# Side-chain swaps in a minibinder against the toxin RelE

Target, the bacterial addiction module toxin RelE: MKPAIFHPAARETIRAFPTAVKRDLGKAILDLQKGHHLGMPLSRPMPEVAVGVEELRIRDEAGIYRTFYFKKSKRGILIPHACVKKTQKTPKHEVALARKRLKEMWDEEQQTHDRA

Starting minibinder, 63 residues: MKKSIKKSLKVFIPIFDEELVSEIKKEGKDYVVYGRFKDEKGKTKILKFIFDEKLNVKVEEVQ

In silico complex, binder last:
Amino acid sequence: MKPAIFHPAARETIRAFPTAVKRDLGKAILDLQKGHHLGMPLSRPMPEVAVGVEELRIRDEAGIYRTFYFKKSKRGILIPHACVKKTQKTPKHEVALARKRLKEMWDEEQQTHDRA
Amino acid sequence: MKKSIKKSLKVFIPIFDEELVSEIKKEGKDYVVYGRFKDEKGKTKILKFIFDEKLNVKVEEVQ
Repeated sequence: MKPAIFHPAARETIRAFPTAVKRDLGKAILDLQKGHHLGMPLSRPMPEVAVGVEELRIRDEAGIYRTFYFKKSKRGILIPHACVKKTQKTPKHEVALARKRLKEMWDEEQQTHDRA
Repeated sequence: MKKSIKKSLKVFIPIFDEELVSEIKKEGKDYVVYGRFKDEKGKTKILKFIFDEKLNVKVEEVQ
């Protein structure tokens, strides 16, 4: 089973999500760790962040809780960014943050790999 | 099995900032463990994690 690796900022954002959203998010992440594919409407490709990036979408009355993930890392499931917005389209600001934070995690991954 | 359940719980610890309050106990074919956390309003809650043999999880709030 692959580990799930959170960018610290994504972790803090997710901790502020409602309990019901966090339960559904945790179940979805666990399925990803088992190698399961998640499809629409729960998960959708987000190539504007990077090729291979997807987002989990969980709804409640406050909006759409979005969690970006990249599952093709040798380290496991990378989770660079999360947000909540009422719109269906992910704002460009959030896409830019997801891209930046994913790069930070990729750079950290290289440092860990080179240790041996 | 219990080692795999501990790895799965590492998903929920970062999300809930939870503290496990029980050992992992086998109940029939399922494995059960409890965690304590504070919700978004600061209220302490208990979560019951129920894992099957395939590591599918059910998460229930306990009063």

The site on RelE comprised the N-terminal residues M1 to A4, the strand residue F6, and a largely helical stretch between R11 and K34 that mixed basic and hydrophobic side chains. All structures and binding effects were computed rather than measured, and may be mistaken.

## The binder's helix and strands

The starting design, which served as the first lead, could not be placed reliably on RelE, so its contacts were unknown. The first variant combined I to S at position 15 in the helix, K to L at position 54 in a loop, and L to F at position 55 in strand 4. It was predicted to lose affinity. It also lacked a reliable placement, leaving the loss unexplained.

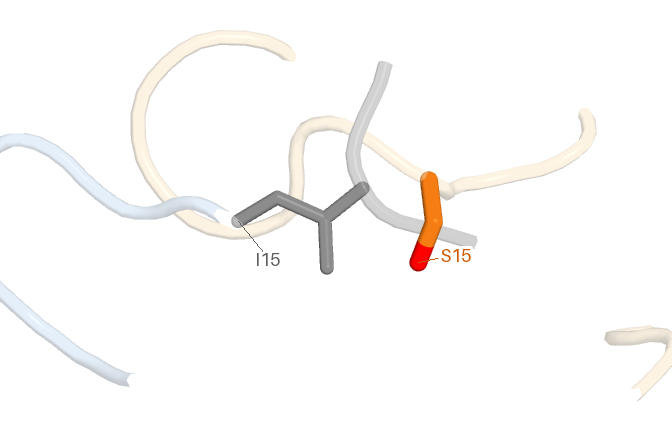
I to S at position 15, with the old binder overlaid on the new pose, the old side chain gray and the new one orange; target residues, blue in other close-ups, were too distant to draw. Only one of the repeated predictions is pictured each time, with dashes for its possible hydrogen bonds; the text goes by what most predictions agree on, which may be fewer bonds.

The single helix swap F to A at position 12 was built from the starting design and was modelled as the weaker binder. No dependable pose emerged, although losing an aromatic ring may have removed useful packing surface.

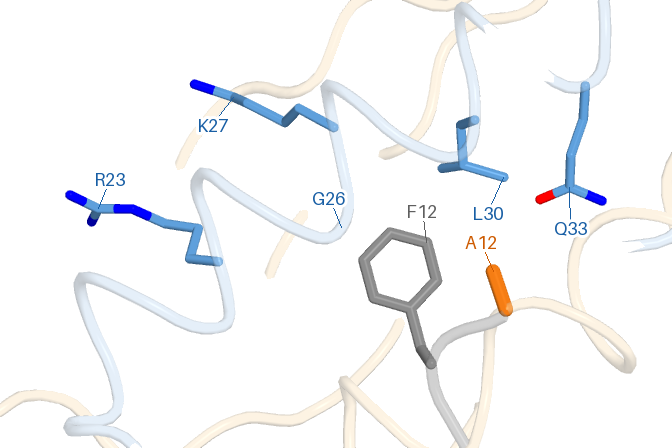
F to A at position 12, with target R23, G26, K27, L30 and Q33.

Pairing F to V at position 37 in strand 2 with K to L at position 58 in strand 4 was a predicted loser for binding. The binding mode remained uncertain, and neither swap could be singled out.

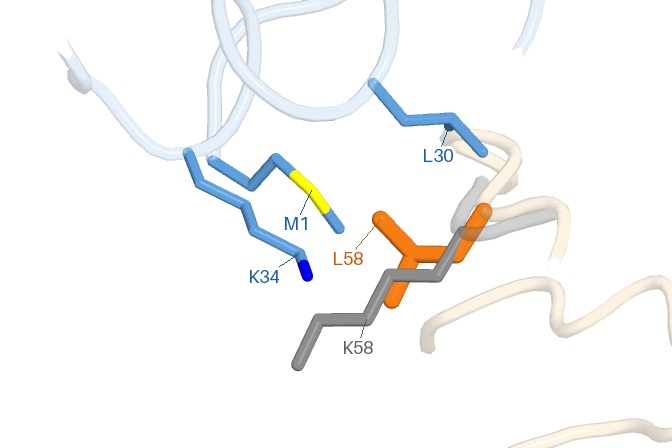
K to L at position 58, with the old binder overlaid on the new pose beside target M1, L30 and K34.

A variant with K to E at position 7 in the helix, plus V to P at position 57 and E to W at position 61 in strand 4, lost computed affinity. Again no contacts could be assigned. Proline lacks a backbone NH and may have disturbed the strand.

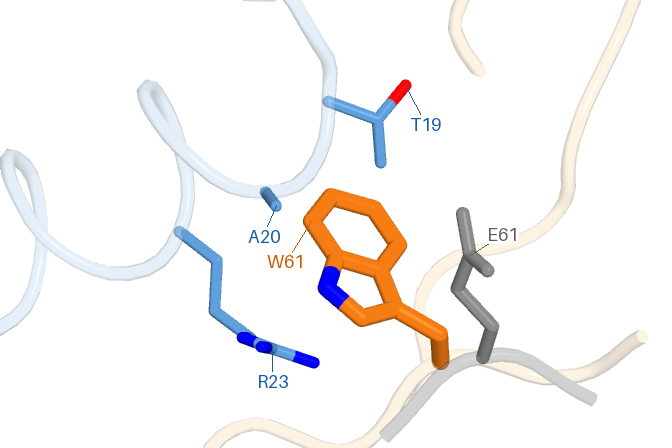
E to W at position 61, with target T19, A20 and R23.

## The helix face and its flanking contacts

P to E at position 14, in the helix, was next made alone in the starting design. The result was predicted to be a far stronger binder and became the current lead. The complex now had a well-defined pose, in which binder E14 lay against target F6, formed a salt bridge with R11 and made a backbone hydrogen bond to R15. Glutamate probably suited this basic patch, and removing proline may also have regularized the helix backbone.

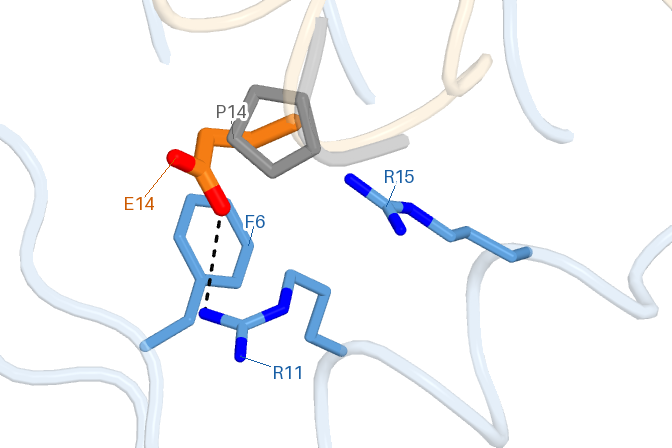
P to E at position 14, with target F6, R11 and R15.

The next variant carried F to Y at position 12 and F to L at position 37. In the lead, binder F12 rested on target G26 and K27, and binder F37 on target T19. The pair was a heavy loser for predicted binding. Y12 stayed on target G26 and hydrogen-bonded to the K27 backbone, while L37 made no lasting contact. The binder gained contacts with target M1, but its I15 left target L25 and its V59 lost a backbone hydrogen bond to target R23, suggesting an unfavorable shift in seating.

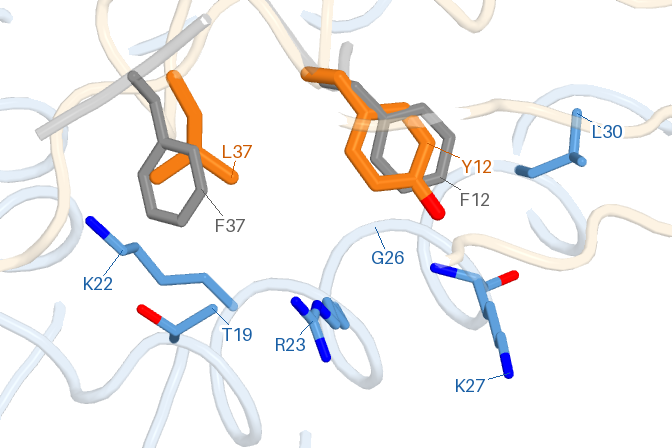
F to Y at position 12 and F to L at position 37, with target T19, K22, R23, G26, K27 and L30.

E to D at position 14 was then combined with F to L at position 37, altering the residues that met target F6, R11, R15 and T19. This variant was predicted to lose affinity. D14 retained target F6 and R15 but lost the R11 salt bridge, plausibly because aspartate was too short, and binder V11 left target F6. The T19 contact and binder V59's hydrogen bond disappeared again, so leucine may have shared responsibility.

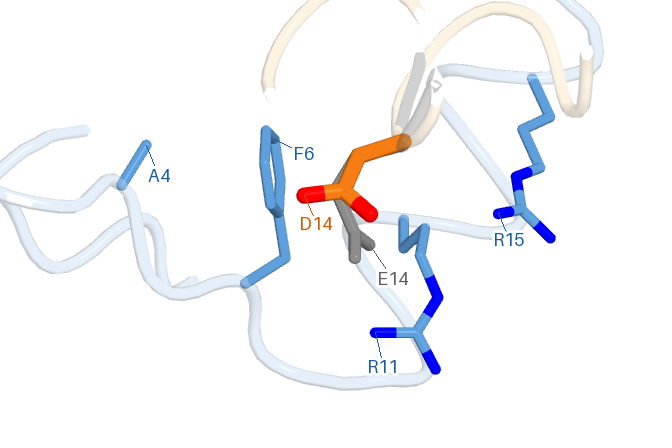
E to D at position 14, with target A4, F6, R11 and R15.

V to S at position 11, F to Q at position 16 and D to Y at position 17 were built into the current lead together. On the target, the valine had touched F6 and I29, the phenylalanine T19, K22 and R23, and the aspartate had paired with R15. The variant was modelled as a far weaker binder, with no reliable pose. Removing two hydrophobic contacts and a salt bridge at once probably left too little to anchor the helix.

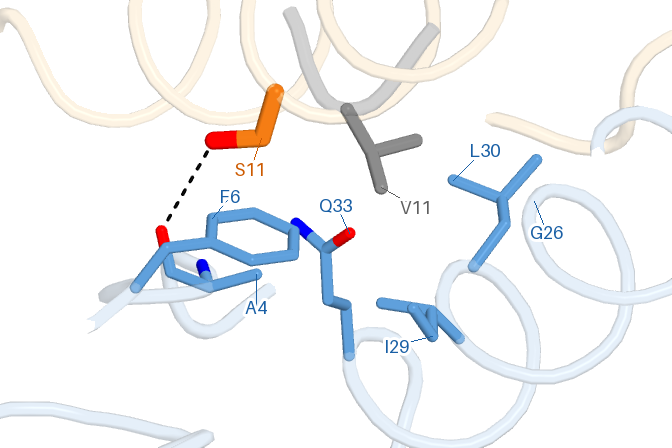
V to S at position 11, with target A4, F6, G26, I29, L30 and Q33.

Another variant combined K to F at position 7, S to A at position 8 and E to V at position 61. The lysine had only grazed target M1, while the serine contacted L30 and the glutamate T19. The set was a predicted winner and became the current lead. F7 lay across target M1, K2 and P3, A8 kept target L30, and V61 brushed target T19 and R23. Binder I13, L55 and N56 gained contacts with target R15, M1 and K34, respectively, although binder F12 left target K27. Broader nonpolar coverage of RelE's N-terminus may have helped, but no swap was tested alone.

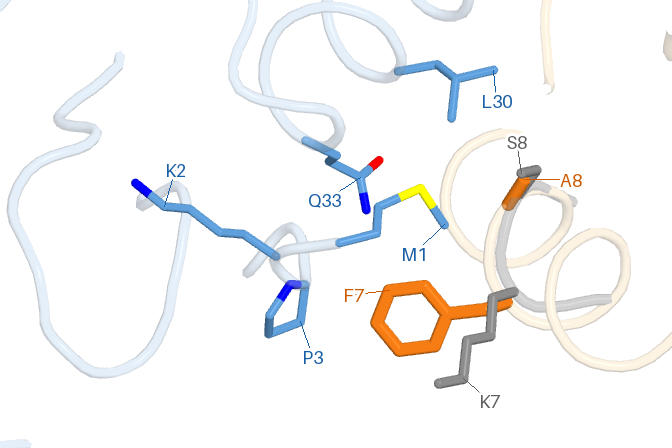
K to F at position 7 and S to A at position 8, with target M1, K2, P3, L30 and Q33.

A to Y at position 8, I to V at position 13 and I to L at position 15 followed. Binder A8 had touched target L30, I13 had made a backbone hydrogen bond to target R15, and I15 had nestled among target F6, I14, K22 and L25. Computed affinity fell sharply. Y8 spread onto target M1, Q33 and K34, but V13 scarcely reached target R15, and L15 kept only target F6 packing plus a backbone hydrogen bond to K22. Binder V11 also left target F6. Tyrosine's bulk or leucine's different branching may have unseated the helix.

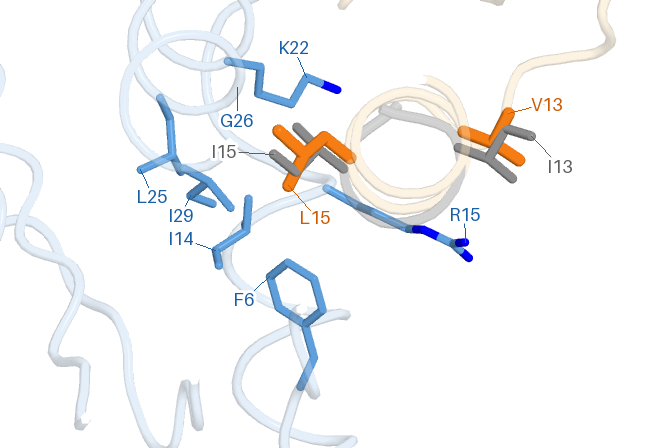
I to L at position 15 and I to V at position 13, with target F6, I14, R15, K22, L25, G26 and I29.

## Loops, sheet and helix in and around the contact surface

E to M at position 18, in a loop, and K to R at position 38, in strand 2, replaced residues with no persistent target contact. Built from the current lead, the variant was the stronger predicted binder and replaced it. Neither new side chain engaged RelE. Binder F12 regained target K27 and binder E14 added a salt bridge to target R15, while binder I13 lost its hydrogen bond. Any benefit was presumably indirect.

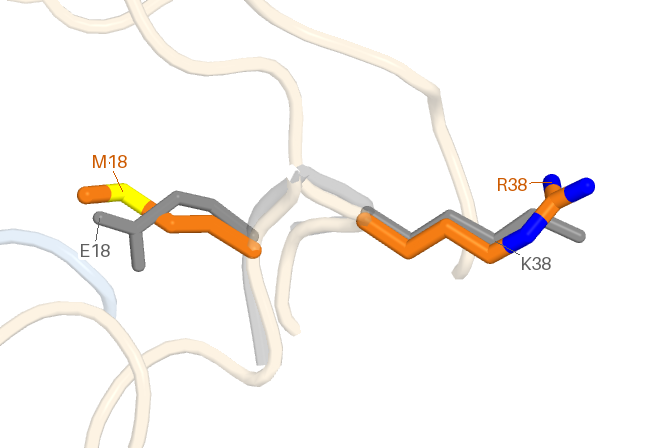
K to R at position 38 and E to M at position 18, with no target residue near enough to draw.

E to P at position 23, in a loop, and K to R at position 45, in strand 3, also changed residues outside the interface. The pair was neutral for modelled binding and was not retained. Both replacements remained free of stable target contacts, which likely explained the result.

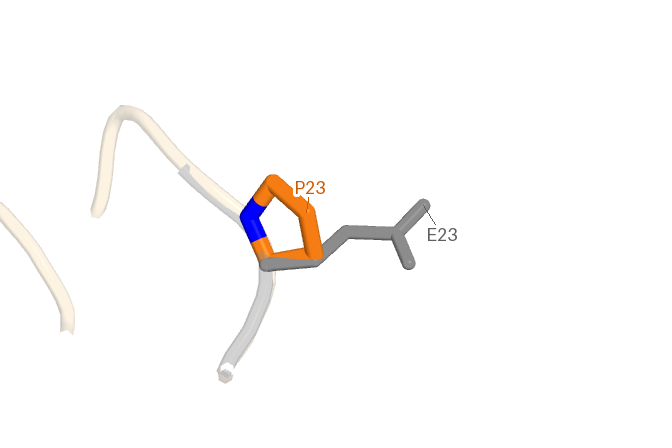
E to P at position 23, with no target residue in drawing range.

F to M at position 16 and F to Y at position 37 altered two rings that shared target T19, the former also covering K22 and R23. The variant lost predicted affinity. Y37 kept target T19, but M16 held only K22 and R23. Despite added packing by binder E14 and L55, the salt bridge from E14 to target R15 was lost, and binder V11 and I15 left target F6 and L25, respectively. Either swap may have loosened the helix's fit.

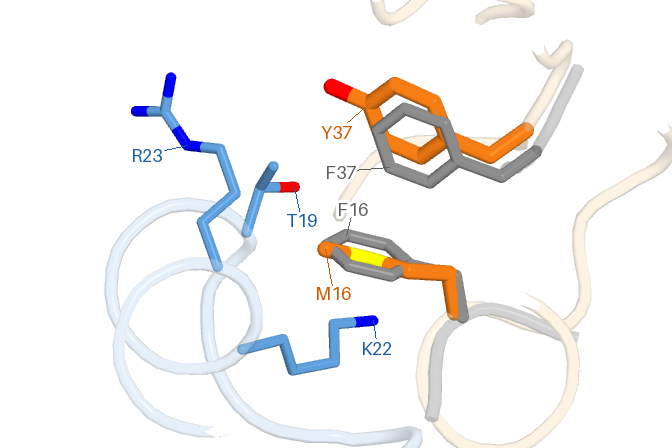
F to M at position 16 and F to Y at position 37, with target T19, K22 and R23.

K to R at position 43 was built from the current lead, at a strand 3 residue without a regular target partner. The variant was computed to be neither stronger nor weaker, and the lead stood. Arginine preserved the charge and likewise made no lasting contact, so little probably changed.

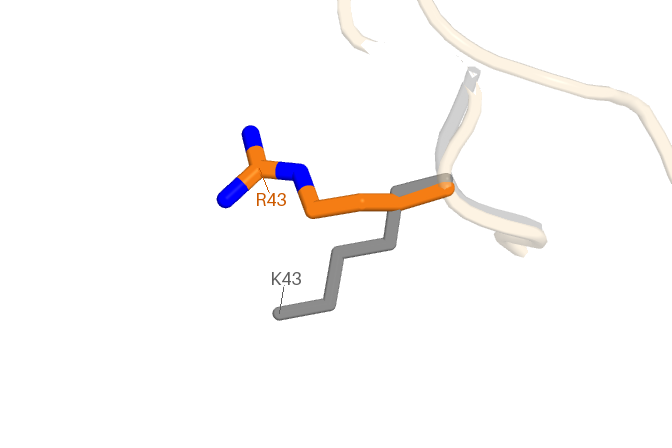
K to R at position 43, with no target residue close enough to show.

E to R at position 19, in a loop, and K to D at position 58 reversed two charges that had not steadily engaged RelE. The combination was predicted to be neutral and was not carried forward. Binder R19 found no partner and D58 only skimmed target K27, apparently too lightly for the opposite charges to matter.

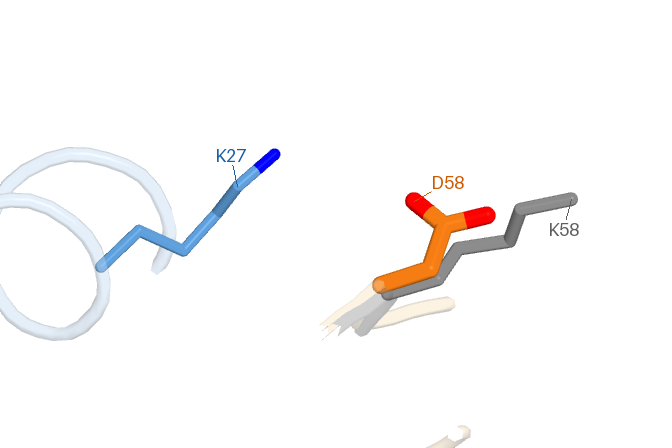
K to D at position 58, with target K27.

V to W at position 11 enlarged a helix residue that had sat against target F6 and I29. The variant suffered a large predicted loss of affinity. W11 touched target A4, F6, L25, G26, I29 and I79 and hydrogen-bonded to the G26 backbone. However, binder A8, F12 and I15 lost target L30, K27 and L25, respectively. The indole probably acted as a wedge, gaining contacts at its neighbors' expense.

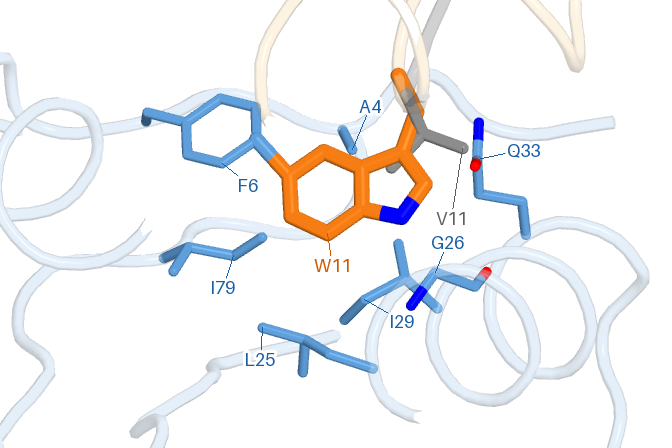
V to W at position 11, with target A4, F6, L25, G26, I29, Q33 and I79.

## The interface as a whole

The best design carried F7, A8, E14, M18, R38 and V61 as its changes from the start. It had a confidently modelled interface and far stronger predicted binding than the starting design.

Final sequence: MKKSIKFALKVFIEIFDMELVSEIKKEGKDYVVYGRFRDEKGKTKILKFIFDEKLNVKVEVVQ

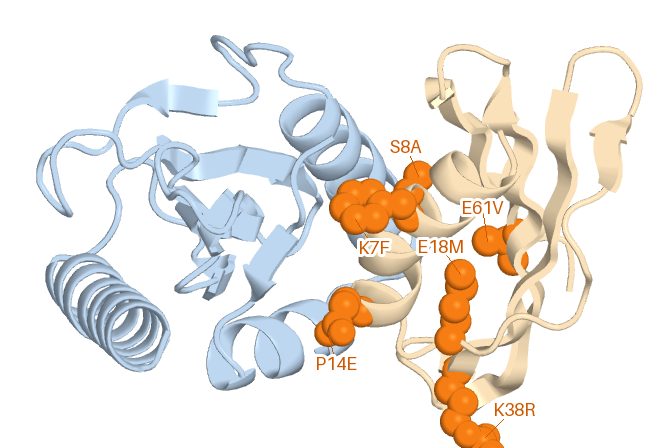
The final complex, with the target pale blue, the binder pale orange and side chains differing from the start as orange spheres.

The predictions favored a closely fitted hydrophobic helix with acidic residues at one end. The clearest evidence was for glutamate at binder position 14, which reached target R11 and R15, with binder D17 also pairing with R15. The preferred helix had a compact valine at 11 and isoleucine at 15 against target F6 and its neighbors, and phenylalanines at 12 and 16 over the stretch from target T19 to K27. An aromatic residue at 7 and a small one at 8 were also favored, although these, like positions 15 to 17, were tested only in combinations.

Around the helix, binder F37 and E40 met target T19, and binder residues 54 to 57, 59 and 61 ran along target K34, L30 and R23. The predictions disfavored proline at 14, tryptophan at 11 and alanine at 12, as well as combinations that shortened the acid at 14, enlarged position 8 or replaced phenylalanine at 16 or 37. Swaps away from the interface were mostly neutral, and extra contacts from one bulky residue did not compensate for a poorer fit along the helix.